# Reading a nanobody's interface with KfrA, mutation by mutation

The starting design is a nanobody modelled against a KfrA N-terminal DNA-binding domain-containing protein.

Target sequence: MQRVDRLRGLVSVQQEIRVREGLPVRFSARHVAAGLGAELSKGRSAKAPGAALEMIRSWHEHGRIQRDGTLDGIPAWRKAG

Starting nanobody: QVQLVESGGGLVQPRGSLRLSCAASGFSFELIAMSWYRQAPGKEREMVSTISDDGSSTNYSDSVKGRFTISRDNAKNTVYLHMNSLKPEDTAVYYCNAPKFPNLPWGQGTQVTVSS

Computed backbone of the complex, before any changes:
Amino acid sequence: MQRVDRLRGLVSVQQEIRVREGLPVRFSARHVAAGLGAELSKGRSAKAPGAALEMIRSWHEHGRIQRDGTLDGIPAWRKAG
Amino acid sequence: QVQLVESGGGLVQPRGSLRLSCAASGFSFELIAMSWYRQAPGKEREMVSTISDDGSSTNYSDSVKGRFTISRDNAKNTVYLHMNSLKPEDTAVYYCNAPKFPNLPWGQGTQVTVSS
């Protein structure tokens, strides 16, 4: 609940869906942050890295992704089923 | 707000030991790899050791292998550096940060001084 609230004013549900659907099957938080940066206004894009981590945390807690090694030294994830 | 606070430094005799701590807040600490860095006077900051997000993988620079141990406690949002067999060349300000992603602001560091 608290982590989801941190994202509510920053990212719409449709923006989150576009970011997630644009990710490769195997991705890192850098991919998520890049997708968010494209969706956010200039004044809010500096929050993209933190928001990316919170999205990954939420997706993992809800079973949408699972841990899958690293990409370029950054923890990697894959979309689940 | 993102914050990194290093502590545990001090003055120590050669071959002595110290344990450094880095307390993190304001981000999902358990989802990123963490590194310790050090910067001696007049030198560039250099990476000393890295630990993976879940703690399962570690690496060390050649200068500290066998003497330093990195660890983390994700429940406490803290990364540690246990330093043994300290040498005068280990004298530096020590910092924690992420090695690749995300780009975190640097803390103030913690001074380690090994007497000669």
């Amino acid at each position: 609940m608290q982590r989801v609230d941190r994202l509510r004013g920053l990212v719409s549900v449709q923006q989150e869906i576009r970011v997630r659907e644009g990710l490769p099957v195997r991705f890192s938080a850098r991919h998520v942050a890049a997708g968010l940066g494209a969706e956010l206004s200039k004044g809010r894009s500096a929050k993209a890295p933190g928001a990316a981590l919170e999205m990954i945390r939420s997706w993992h807690e809800h079973g949408r992704i699972q841990r899958d090694g690293t990409l370029d030294g950054i923890p990697a994830w894959r979309k689940a089923g | 707000q993102v914050q990194l606070v290093e502590s545990g430094g001090g003055l120590v005799q050669p071959r002595g030991s110290l344990r450094l701590s880095c307390a993190a807040s304001g981000f999902s600490f358990e989802l990123i790899a963490m590194s310790w860095y050090r910067q001696a006077p007049g030198k560039e900051r250099e990476m000393v050791s890295t630990i993976s997000d879940d703690g399962s993988s570690t690496n060390y620079s050649d200068s500290v292998k066998g003497r330093f141990t990195i660890s983390r406690d994700n429940a406490k949002n803290t990364v540690y550096l246990h330093m043994n067999s300290l040498k005068p060349e280990d004298t530096a300000v020590y910092y924690c940060n992420a090695p690749k992603f995300p780009n975190l602001p640097w803390g103030q560091g913690t001074q380690v001084t090994v007497s000669s």

Residues are numbered sequentially along each chain, without an antibody numbering scheme. All structures and rankings here are computed, and none has been tested by experiment.

The nanobody's CDR1 loop lies along a target helix: S28 hydrogen-bonds to E54 and R57, E30 forms a salt bridge with R57, and L31 and I32 meet L53. In CDR2, the binder's D53 pairs with R67 on a target strand. CDR3 sets F101 against the target's A29, R30, A33, P49 and I74.

Each design mutates the baseline, the best design so far. Mutations are always in the binder, and the partners they contact belong to the target.

## Design 1: S28→N and F101→S

S28 hydrogen-bonds to the target's E54 and R57, while F101 covers the patch around A29 and P49. What happens with asparagine and serine in their places?

Prediction: The design ranks far lower, and its position on the target becomes uncertain. Serine probably leaves the largely nonpolar patch uncovered, and asparagine may disturb the hydrogen bonds, but their effects cannot be separated.

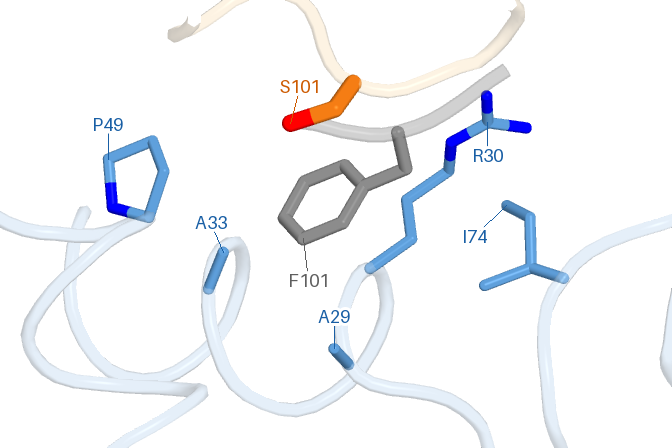
F101→S overlaid on the earlier pose near A29, R30, A33, P49 and I74, with the old side chain gray, the new one orange and target residues blue. Dashes in these pictures mark polar contacts in a single prediction; the text goes by what most predictions agree on, which may be fewer bonds.

## Design 2: L31→Y and L104→F

L31 rests against the target's L53, I56, R57 and W77. L104, in CDR3, has no lasting contact. How do aromatic rings fare here?

Prediction: This design ranks higher and becomes the baseline, with both mutations carried forward. Y31 gives up L53 but keeps its other partners and reaches H60, forming a hydrogen bond. F104 meets P49 and L53. Nearby, the binder's F27 gains L53, while S28 loses its hydrogen bond to R57. Both rings plausibly cover surface that leucine cannot reach.

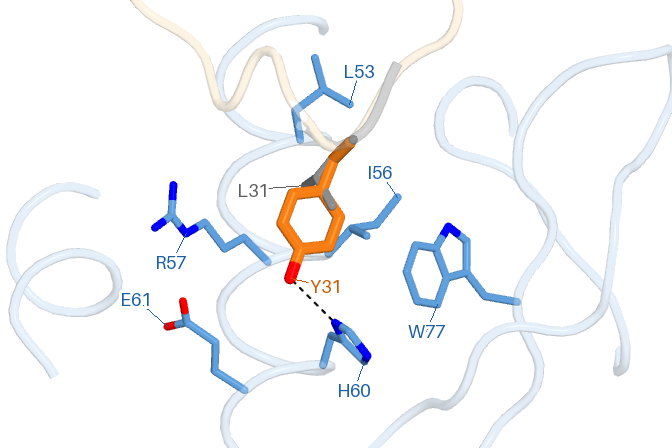
L31→Y beside the target's L53, I56, R57, H60, E61 and W77.

## Design 3: I32→R and D53→Y

I32 touches the target's L53. The binder's D53 forms a salt bridge with R67 and lies against P75. Can larger side chains take over?

Prediction: The ranking falls far lower, with no reliable placement. Arginine brings charge to a hydrophobic contact and tyrosine removes an ion pair, so either could be responsible.

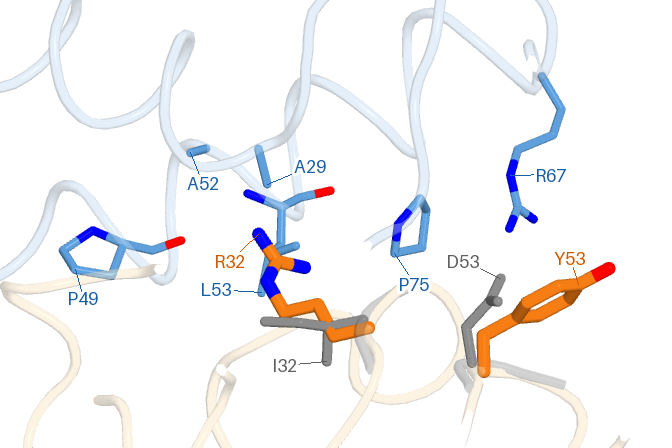
I32→R and D53→Y overlaid on the earlier pose, near the target's L53, R67 and P75.

## Design 4: F27→L and K100→D

F27 in CDR1 leans on the target's L53, and K100 in CDR3 lies against D72. What follows from removing the ring and reversing the charge?

Prediction: It ranks lower. L27 still meets L53, and D100 touches I74 and hydrogen-bonds through the backbone to the target's R30. However, S28 loses its backbone bond to E54, and F104 leaves L53. These losses may outweigh the gains.

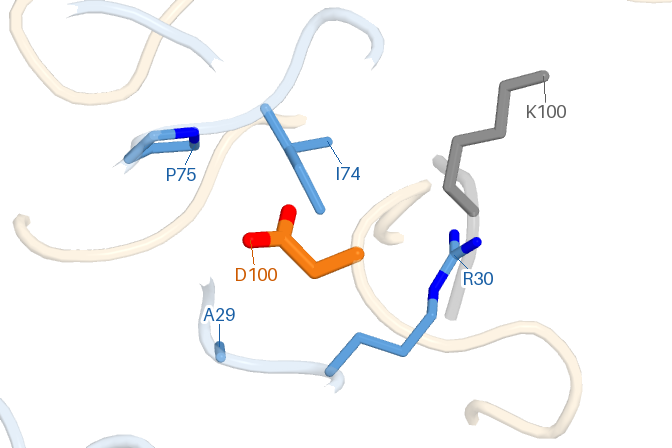
K100→D near the target's A29, R30, I74 and P75, with the old binder overlaid on the new pose.

## Design 5: Y31→L and I32→L

Y31 contacts the target's I56, R57, H60 and W77, and I32 contacts L53. How does leucine serve at both positions?

Prediction: The pair ranks far lower. L32 keeps L53, and L31 resumes its starting contacts, without H60. That lost reach is a likely cause, though the altered branching at 32 could contribute.

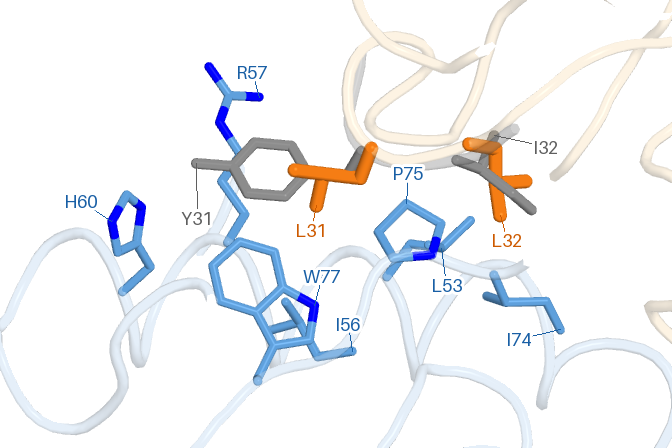
Y31→L and I32→L among target residues including L53, I56, R57, H60 and W77.

## Design 6: F27→Y and P102→A

F27 touches the target's L53, and P102 in CDR3 sits against the target's R30. What do an added hydroxyl and a more flexible backbone do?

Prediction: The design ranks far lower and has no dependable binding pose. The hydroxyl may be hard to accommodate, or CDR3 may need proline to hold its shape.

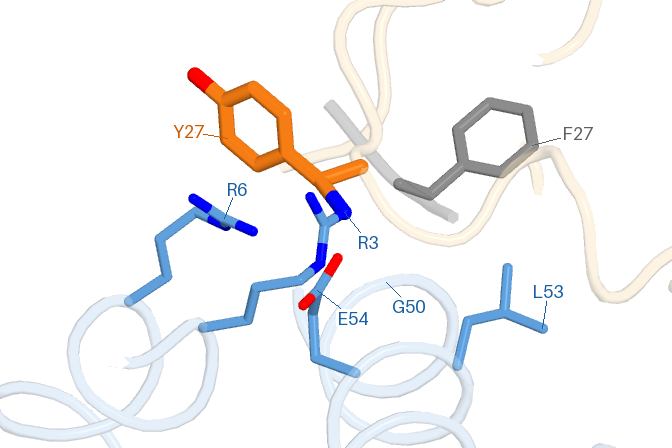
F27→Y with the target's R3, R6, G50, L53 and E54.

## Design 7: Y31→L

Y31 lies against the target's I56, R57 and W77 and hydrogen-bonds to H60. What happens if it alone reverts to leucine?

Prediction: The single mutation ranks far lower. L31 holds only R57 and W77, and S28 also slips off R57. This isolates the value of tyrosine, which probably comes from its broad ring and a hydroxyl able to reach H60.

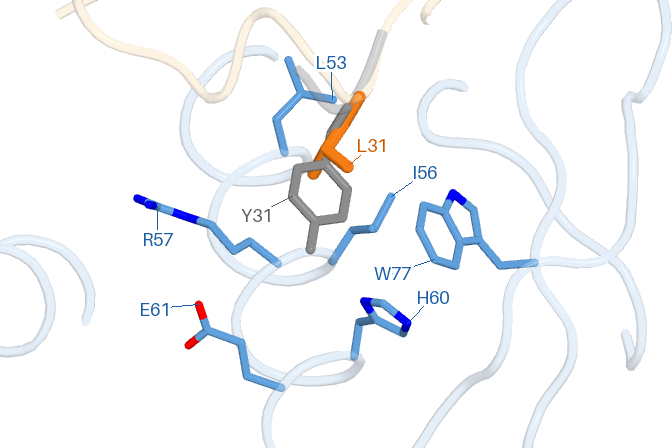
Y31→L alongside the target's L53, I56, R57, H60 and W77.

## Design 8: Y31→W and K100→V

Y31 spans the target surface from I56 to H60, and K100 meets D72. How do a larger ring and a short hydrophobic side chain compare?

Prediction: They rank far lower, leaving the pose unresolved. Tryptophan lacks tyrosine's hydroxyl and may be too wide for the site, but valine could also disturb CDR3.

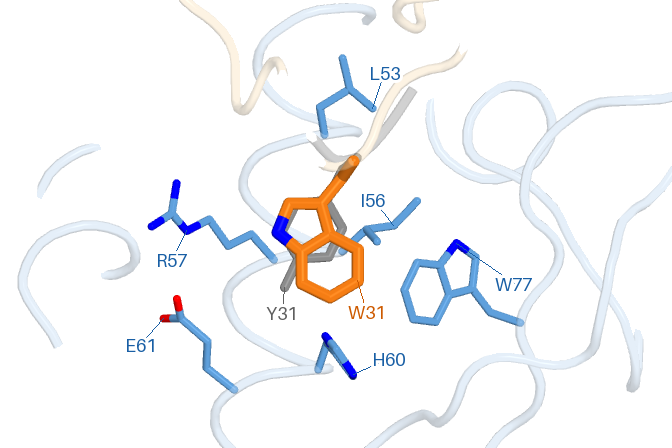
Y31→W overlaid on the earlier pose, near the target's I56, R57, H60 and W77.

## Design 9: N103→G

N103 in CDR3 only grazes the target's P49. Does removing its side chain matter?

Prediction: The ranking is about level, so the baseline keeps asparagine. G103 makes the same faint contact, suggesting that this side chain contributes little.

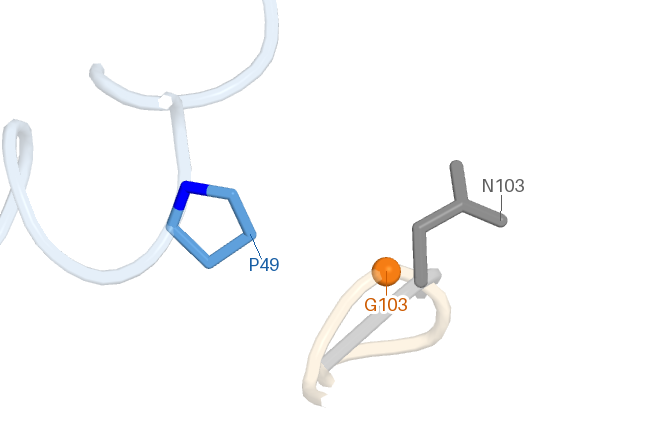
N103→G next to the target's P49.

## Design 10: E30→R and K100→A

E30 forms a salt bridge with the target's R57, and K100 touches D72. What comes of making the first positive and shortening the second?

Prediction: This ranks lower. The binder's new arginine finds no stable partner. A100 meets I74 and makes a backbone hydrogen bond with the target's R30, while F101 replaces F104 on L53. Repulsion from R57 could explain the decline, as could the loss of lysine.

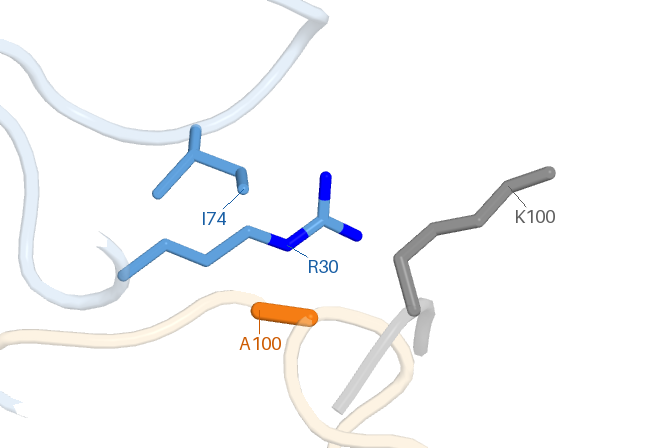
K100→A near the target's R30 and I74, with the old binder overlaid on the new pose.

## Design 11: Y31→K and K100→E

Y31 contacts the target's I56, R57, H60 and W77, while K100 lies by D72. How does the interface respond to these new charges?

Prediction: The design ranks far lower, with no trustworthy pose. Lysine would put a positive charge near R57 without replacing the ring, and glutamate may be repelled by D72. Neither effect is isolated.

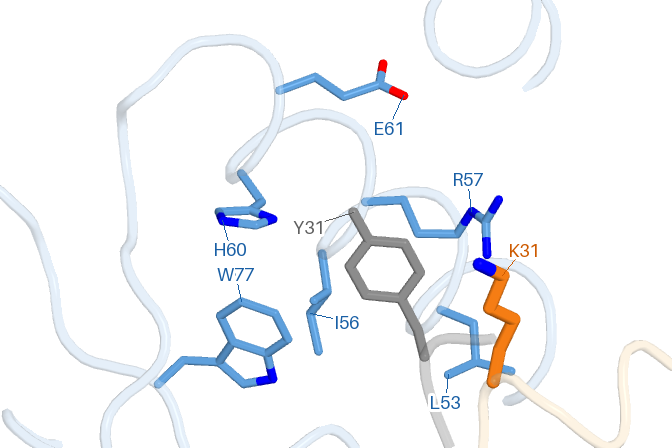
Y31→K with the target's I56, R57, H60, E61 and W77.

## Design 12: P99→N and N103→G

In CDR3, P99 brushes the target's I74 and N103 brushes P49. What results from changing both marginal positions?

Prediction: The design ranks higher, and both mutations enter the baseline. N99 only skims G73 and I74, and G103 still skims P49. The gains lie between them: K100 makes a backbone hydrogen bond with the target's R30, and F101 reaches L53. Since N103→G alone changes little, replacing proline probably lets the loop settle, perhaps helped by glycine.

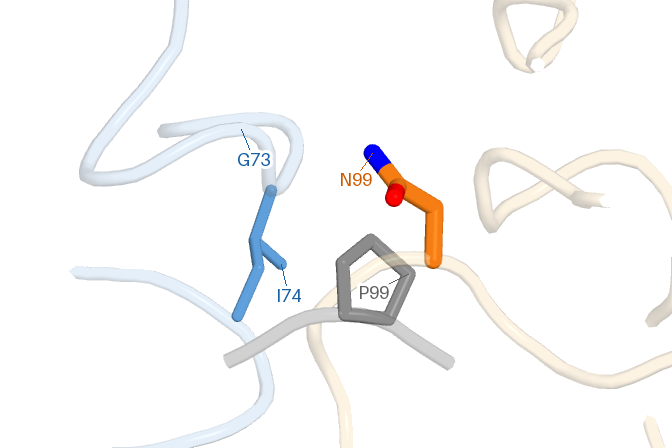
P99→N beside the target's G73 and I74.

## Design 13: N99→S and F101→H

N99 lightly touches the target's G73 and I74. F101 covers A29, R30, A33, P49, L53 and I74. Can serine and a polar ring stand in?

Prediction: The design ranks about the same, and the baseline stays. S99 grazes I74. H101 keeps just A29 and P49 but hydrogen-bonds to the P49 backbone, and K100 bonds to the D72 backbone. These polar contacts may offset the lost packing.

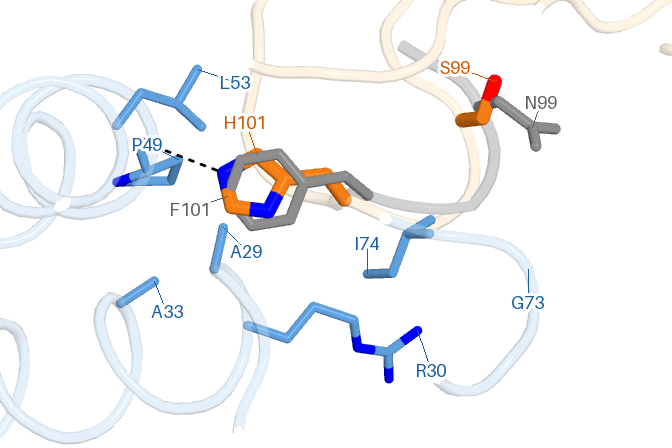
N99→S and F101→H near target residues including A29, P49, G73 and I74.

## Design 14: S28→Q and K100→D

S28 nestles against the target's L53 and R57 and hydrogen-bonds to E54. K100 touches I74 and makes a backbone bond with the target's R30. What do glutamine and aspartate do here?

Prediction: The result ranks far lower, and the model cannot settle on a pose. Glutamine may be too long for serine's close approach to the helix. Aspartate also appears in the lower-ranking design 4, so it remains a suspect.

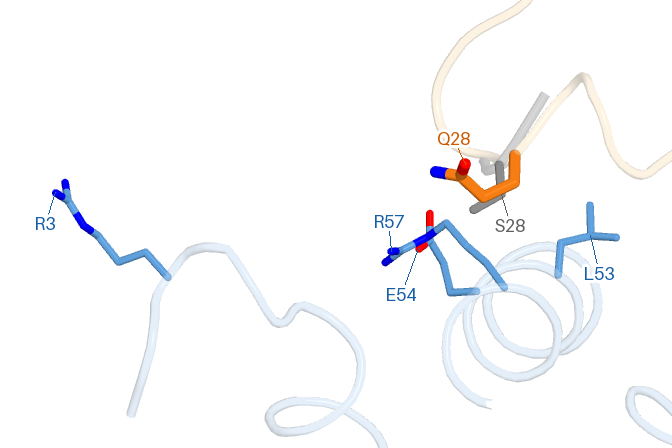
S28→Q with the target's R3, L53, E54 and R57.

## Design 15: E30→A and F101→W

E30 pairs with the target's R57, and F101 fills the patch around A29 and P49. What is the effect of dropping the charge and enlarging the ring?

Prediction: The ranking holds about steady, and neither mutation is kept. A30 has no lasting contact. W101 retains phenylalanine's partners except I74, which K100 also loses. Either the salt bridge matters little or tryptophan compensates for it.

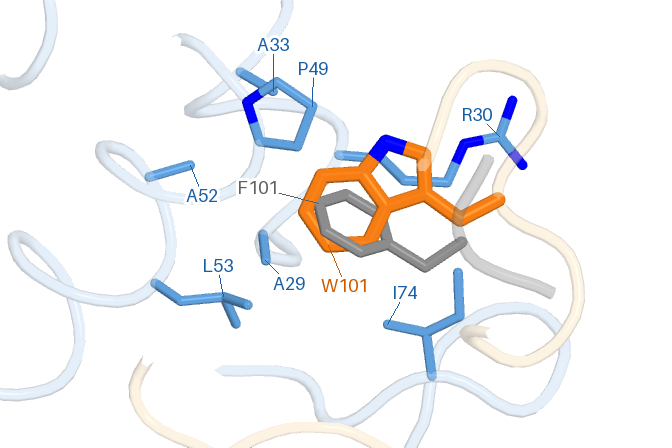
F101→W against the target's A29, R30, A33, P49 and L53.

## Design 16: F101→E

F101's partners are mostly nonpolar but include the target's positively charged R30. How does glutamate fare among them?

Prediction: It ranks far lower. E101 touches only I74 and forms no salt bridge. The binder's F27 and S28 lose L53, and F104 loses P49. Since histidine and tryptophan appear in designs that hold their rank, this patch seems to favor a ring over a negative charge.

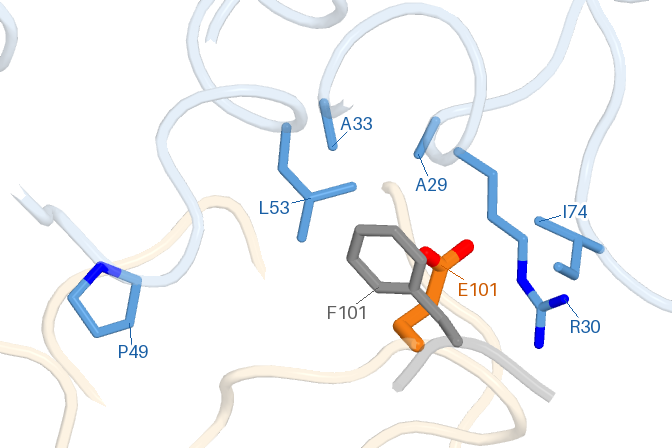
F101→E near the target's A29, R30, A33, P49, L53 and I74.

## Design 17: A33→G

The binder's A33, in CDR1, makes only glancing contact with the target's G73 and P75. What does deleting its methyl group do?

Prediction: The design ranks higher and becomes the baseline. G33 has no persistent target contact, so the contacts do not explain the gain. Glycine might relieve crowding or let the loop relax.

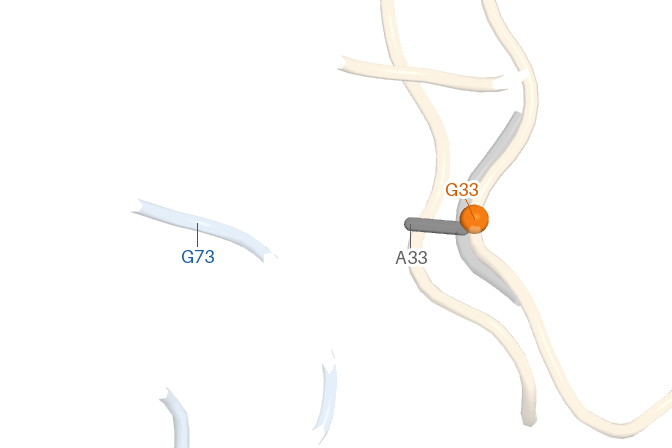
A33→G near the target's G73.

## Design 18: F27→T and P102→R

F27 rests on the target's L53, and P102 on the target's R30. How do a small polar residue and a positive one compare?

Prediction: The design ranks lower. T27 trades L53 for hydrogen bonds to E54 and the G50 backbone, while R102 lies close to the like-charged target R30. The binder also loses E30's salt bridge and F104's contact with G50. Repulsion and lost packing probably outweigh the new bonds.

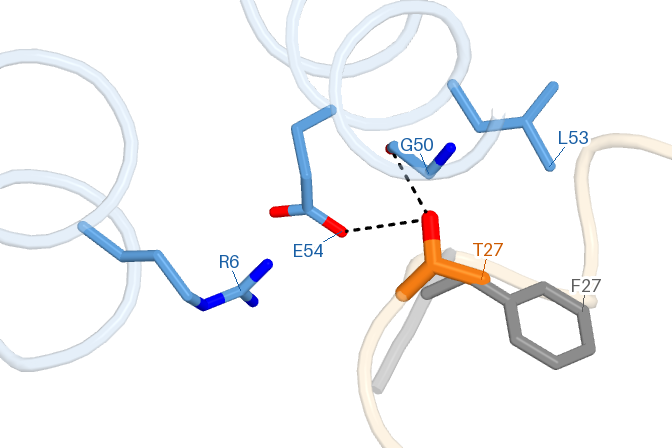
F27→T with the target's R6, G50, L53 and E54.

## The final design

Design 17 is the best overall, carrying L31→Y, A33→G, P99→N, N103→G and L104→F. It ranks far higher than the start, with a confidently predicted interface.

Final nanobody: QVQLVESGGGLVQPRGSLRLSCAASGFSFEYIGMSWYRQAPGKEREMVSTISDDGSSTNYSDSVKGRFTISRDNAKNTVYLHMNSLKPEDTAVYYCNANKFPGFPWGQGTQVTVSS

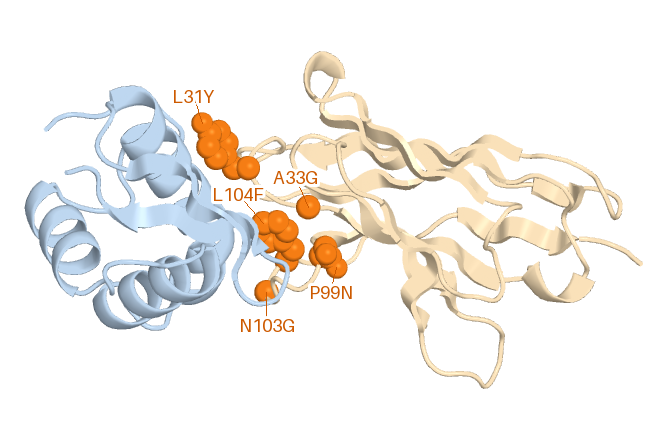
The final complex, with the target pale blue, the binder pale orange and side chains that differ from the start as orange spheres.

## What this target wants

The predictions most clearly favor tyrosine at binder position 31, covering the target's I56, R57 and W77 and hydrogen-bonding to H60. They also favor a ring at 101 over the A29 and P49 patch. Phenylalanine serves there, and histidine and tryptophan appear tolerated. Single mutations argue against leucine at 31 and glutamate at 101.

Around these anchors, the favored design gathers the binder's F27, I32 and F104 on the target's L53 and keeps the small S28 against E54. Its E30 and D53 pair with the target's R57 and R67, though E30 may be dispensable. K100 and P102 line the target's R30. Evidence for these positions comes only from paired mutations.

At the margins, the predictions favor glycine at binder position 33 and a small polar residue in place of proline at 99. They suggest avoiding larger side chains at 28, acids at 100, and positive charges at 30 or 102, which face the target's arginines.